# Editing a nanobody against human carboxypeptidase Z

Target, from human carboxypeptidase Z (CPZ): NPAGECHRPPAADSATCVDLQLRTCSDAAYNHTTFPNLLQHRSWEVVEASSEYILLSVLHQLLEGQCNPDLRLLGCAVLAPRCEGGWVRRPCRHICEGLREVCQPAFDAIDMAWPYFLDCHRYFTREDEGCYDP

Starting nanobody: QVQLQESGGGLVQPGGSLRLSCAASGFTFDSYAMSWVRQAPGEGREWVSSINPSGGRTYYADSVKGRFTIARDNVKNTLYLLMDSLKSDDTAVYYCAKPYSRGYWLPFDYWGQGTQVTVSS

The site on CPZ is mostly helical. Target residues I54, L55, V58, L62, I110 and M112 provide a hydrophobic surface, accompanied by the more polar R23, E48, S51, Q61, D111 and Y116. Numbering is sequential along each chain and follows no antibody scheme.

The starting nanobody meets target I54 with framework residues V37, R45 and W111, while its E43 forms a salt bridge with target R23. In CDR2, R57 and Y59 reach target D111. In CDR3, W105, L106 and F108 lie against the hydrophobic surface.

All structures and outcomes here come from computation, not from an assay. Each mutant is compared with the baseline, the best design up to that point.

## 1. Y59W/L106M

Y59W/L106M probably weakens predicted binding, so the starting design remains the baseline. In CDR2, Y59 touches target L62 and I110 and hydrogen-bonds to D111, whereas W59 keeps only I110. In CDR3, M106 adds target I54 to the leucine's contact with L55, but binder F108 loses I54 and W105 loses target V58. These losses may outweigh the methionine's extra reach, though neither edit can be blamed alone.

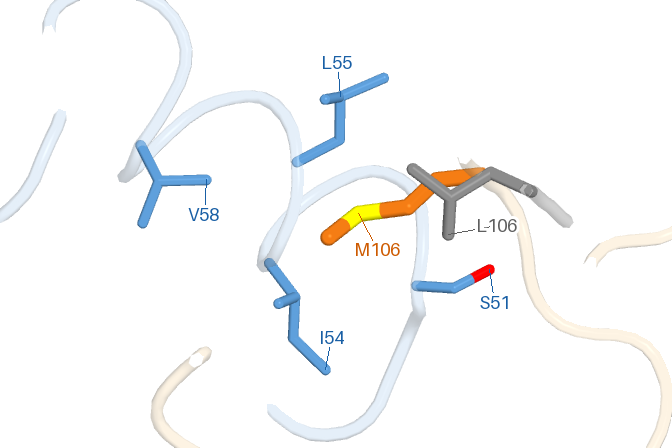
L106M is shown with the old side chain in gray, the new one in orange, and target S51, I54, L55 and V58 in blue. Here and below, any dashes link polar atoms that lie close in one sampled model; a bond that most other predictions lack is treated as absent in the text.

## 2. A33G/Y59W/L106F

With A33G/Y59W/L106F, computed binding is about unchanged, and the baseline stays. The larger F106 touches target S51 and M112 as well as L55. W59 rests against target L62, I110 and D111 without the tyrosine's hydrogen bond, and CDR1 position 33 has no stable contact either way. The backbone hydrogen bonds from binder R45 to target E48 and from binder F108 to target S51 disappear, which may cancel the added packing.

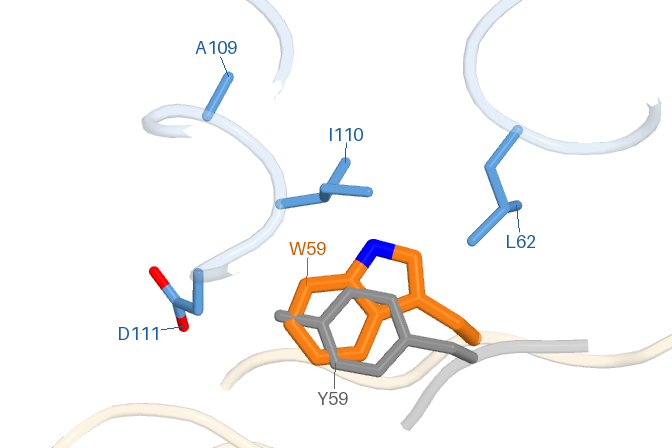
Y59W is shown with target L62, A109, I110 and D111.

## 3. Y59F/Y104M/P107N

Y59F/Y104M/P107N is disfavored by the calculation. F59 still touches target L62 and I110 but lacks the hydroxyl that bonded to D111, and binder R57 loses its salt bridge to the same aspartate. In CDR3, M104 gives up the tyrosine's contact with target A113 and only grazes Y116, while N107 meets Y116 as the proline did. Depriving D111 of polar partners is a plausible cost.

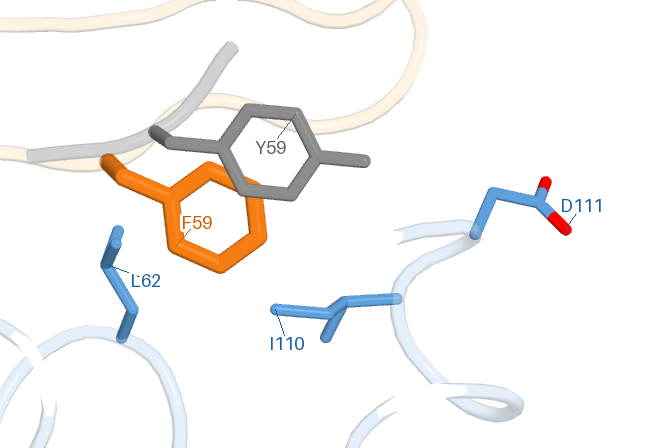
Y59F appears beside target L62, I110 and D111.

## 4. N52S/P53G/L106M

N52S/P53G/L106M is predicted to strengthen binding and becomes the baseline. Where L106 touched target L55, M106 spans I54, L55 and V58, a nonpolar patch that should suit a long, flexible side chain. Binder Y104 also gains contact with target D111 and M112.

CDR2 positions 52 and 53 make no lasting target contact before or after, though replacing proline with glycine may let the loop settle differently. The credit belongs to the three edits together.

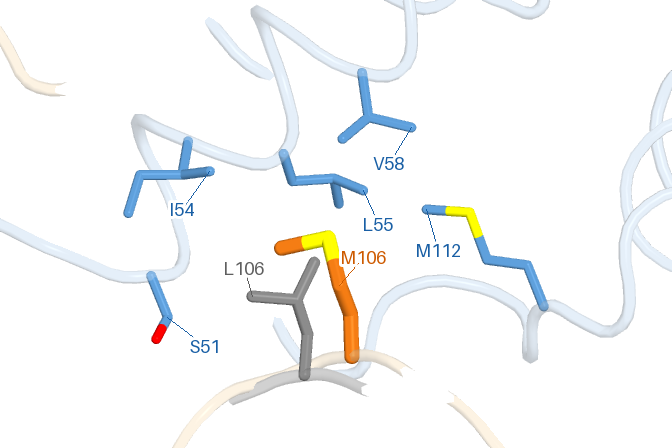
L106M is drawn with target S51, I54, L55, V58 and M112.

## 5. Y59F

Y59F makes predicted binding far weaker. In the baseline, Y59 lies against target L62 and I110 and hydrogen-bonds to both D111 and the I110 backbone. The mutant cannot be placed reliably on the target, so its contacts are unknown. Because the edit removes only a hydroxyl, those hydrogen bonds appear important to this baseline.

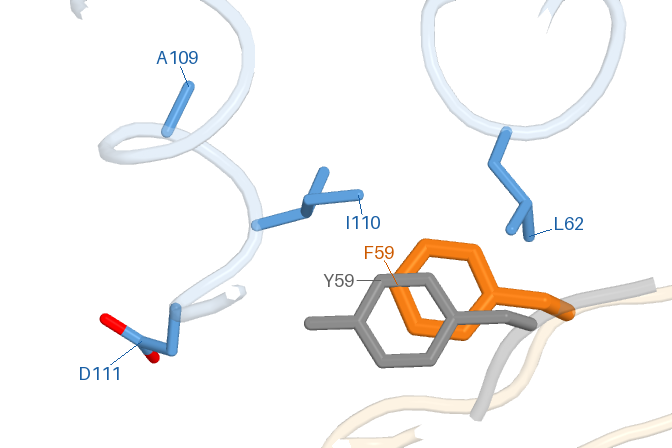
Y59F is shown with target L62, A109, I110 and D111.

## 6. S50V

Computed binding goes up with S50V, and the edit is carried forward. Neither serine nor valine at this CDR2 position touches the target consistently. Some contacts even vanish, including binder W47 with target Q61 and the hydrogen bond from binder R57 to the target A109 backbone. The contacts do not explain the gain. The branched, nonpolar valine may improve packing within the nanobody itself.

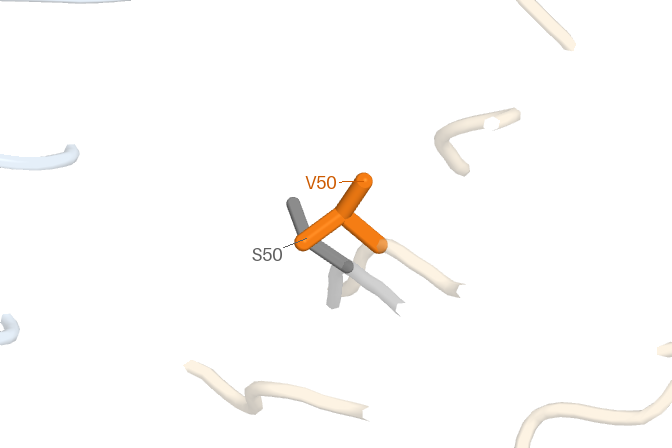
S50V is shown with no target residue close enough to draw.

## 7. A33V/V50S

The predicted effect of A33V/V50S is probably negative. Neither position engages the target before or after. Binder Y59 regains target L62 and its hydrogen bond to the I110 backbone, while binder W105 loses its own bond to that backbone. Undoing S50V could account for the result, leaving the role of V33 unclear.

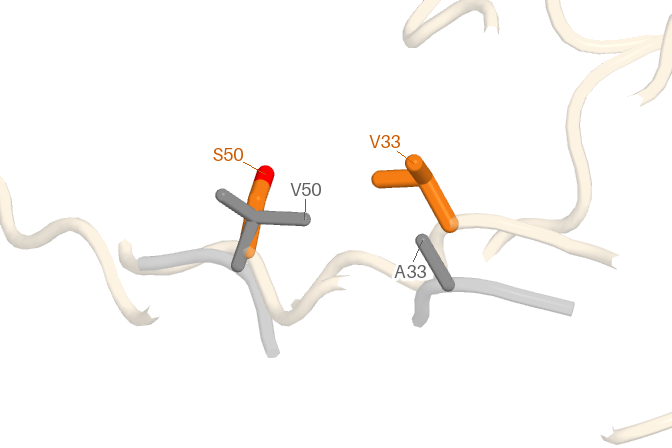
A33V and V50S appear with no target residue within drawing range.

## 8. V50S/R102P

Computed binding drops sharply with V50S/R102P. Neither position has a stable target contact in either form, yet the framework suffers: V37 leaves target I54, E43 loses its salt bridge to target R23, and R45 loses its backbone bond to target E48. Proline restricts the backbone and may reshape CDR3, adding to the cost of losing V50.

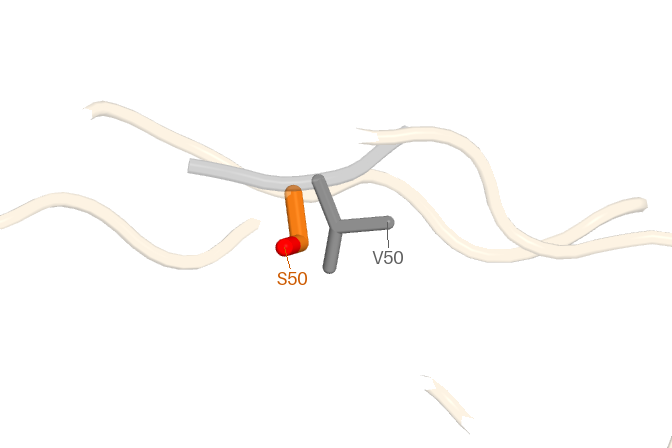
V50S is pictured with no target residue near enough to include.

## 9. A33G/V50S/G53S

A33G/V50S/G53S is predicted to weaken binding. None of these positions holds a target contact before or after. Binder W47 regains target Q61 and R57 bonds to the target A109 backbone again, but V37 and F108 both leave target I54, and the salt bridge to target R23 breaks. The edits may act indirectly, by shifting how the nanobody sits.

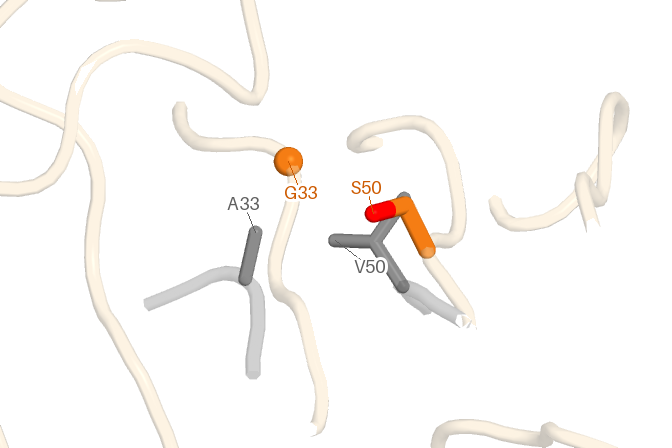
A33G and V50S are shown without target residues, none being close enough.

## 10. V50S/S54K

Predicted binding is weaker for V50S/S54K. Binder K54, in CDR2, finds no lasting partner on the target, just like the serine before it and either residue at position 50. Binder W47, R57 and Y59 regain target Q61, A109 and L62, respectively, which does not explain a decline. Losing V50 is the simplest interpretation.

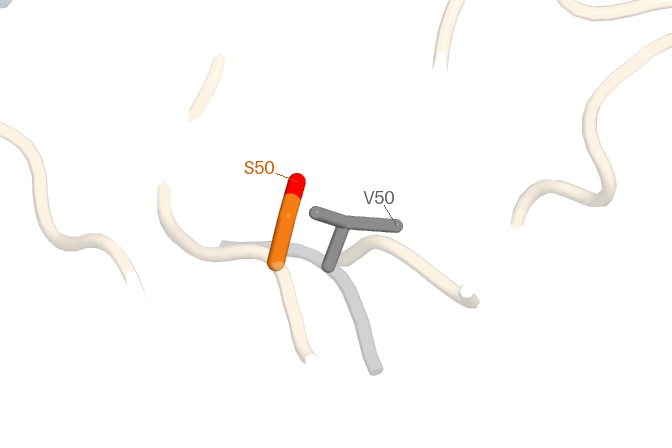
V50S appears with no target residue in drawing range.

## 11. V50S/Y100R/R102S

The calculation disfavors V50S/Y100R/R102S. The CDR3 edits move a positive charge from position 102 to 100, but none of the old or new residues contacts the target steadily. The contacts regained in mutant 10 return here too, suggesting that they follow the shared S50. Extra contacts alone do not ensure stronger predicted binding.

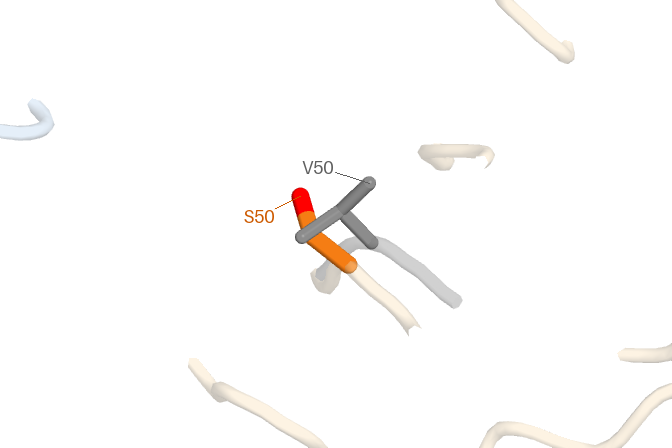
V50S is drawn without any nearby target residue.

## 12. A33G/Y59W/M106F/F108Y

A33G/Y59W/M106F/F108Y is favored by the calculation and becomes the baseline. In the preceding baseline, M106 has no stable target contact and Y59 touches only target I110. Now F106 covers target S51, I54, L55, V58 and M112, and W59 reaches both L62 and I110. Y108 keeps the backbone bond to target S51 and the contact with I54, though it no longer packs against S51. G33, like the alanine, has no steady partner.

Larger rings plausibly fill the hydrophobic surface better. However, G33, W59 and F106 brought no gain in mutant 2, so the benefit may depend on Y108 or on the CDR2 edits adopted since.

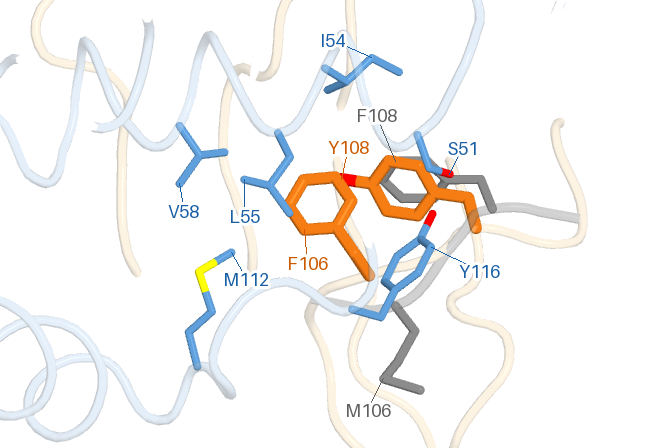
M106F and F108Y are shown with target S51, I54, L55, V58, M112 and Y116.

## 13. F106M

F106M leaves predicted binding about the same, and the baseline keeps F106. Methionine retains target S51 and L55 but gives up I54, V58 and M112, while binder W47 loses target L62. Either hydrophobic side chain seems adequate, so the ring's wider coverage is unlikely to explain the previous gain by itself.

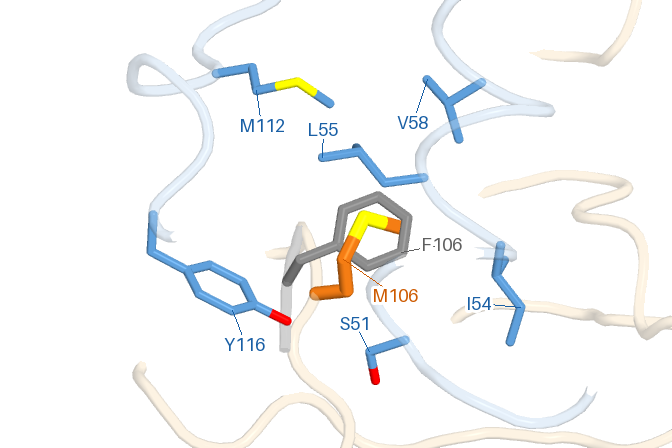
F106M appears beside target S51, I54, L55, V58, M112 and Y116.

## 14. V50S/G53S

Computed binding goes down with V50S/G53S. Neither position contacts the target steadily before or after, but binder E46 and S63 lose hydrogen bonds to target Q61, and W105 no longer packs against target I110. New contacts, such as binder Y100 with target Y116, apparently do not compensate. The result again fits an indirect role for V50, although G53S may contribute.

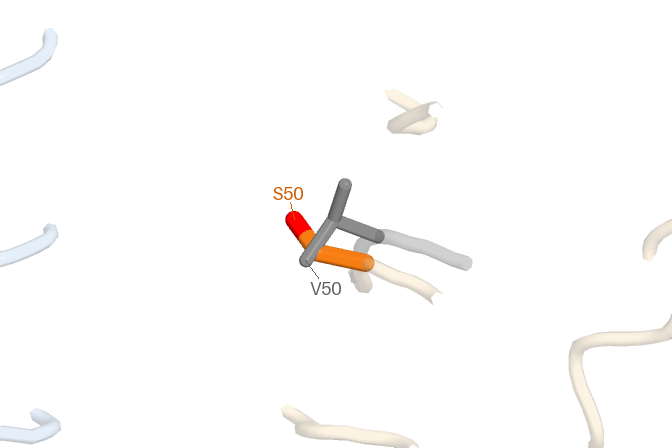
V50S is shown with the target too distant to draw.

## What the predictions favor

The best design is mutant 12, which differs from the start by A33G/S50V/N52S/P53G/Y59W/L106F/F108Y. Its predicted binding is far stronger than that of the starting nanobody, and its interface is modelled with confidence.

Final nanobody: QVQLQESGGGLVQPGGSLRLSCAASGFTFDSYGMSWVRQAPGEGREWVSVISGSGGRTWYADSVKGRFTIARDNVKNTLYLLMDSLKSDDTAVYYCAKPYSRGYWFPYDYWGQGTQVTVSS

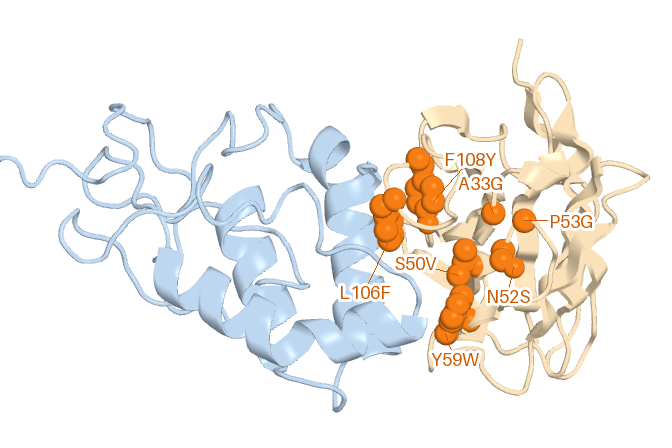
The final complex shows the target in pale blue and the binder in pale orange, with side chains that differ from the start as orange spheres.

The predictions favor broad hydrophobic coverage of CPZ. Binder V37, R45, Y108 and W111 gather at target I54, W47 and W105 cover target V58 and L62, and position 106 accepts phenylalanine or methionine against target L55. Polar links complete the modelled interface: binder E43 to target R23, R57 and Y104 to target D111, and E46, D62 and S63 to target Q61. Most of these binder positions are never edited, so their roles are inferred from contacts.

At binder position 59, the calculation accepts a hydrogen-bonding tyrosine or, with suitable accompanying edits, the larger tryptophan, but disfavors phenylalanine. At position 50 it prefers valine to serine even without direct contact. It also argues against combinations that pull the framework away from target I54 and R23, most strongly the one containing proline at binder position 102.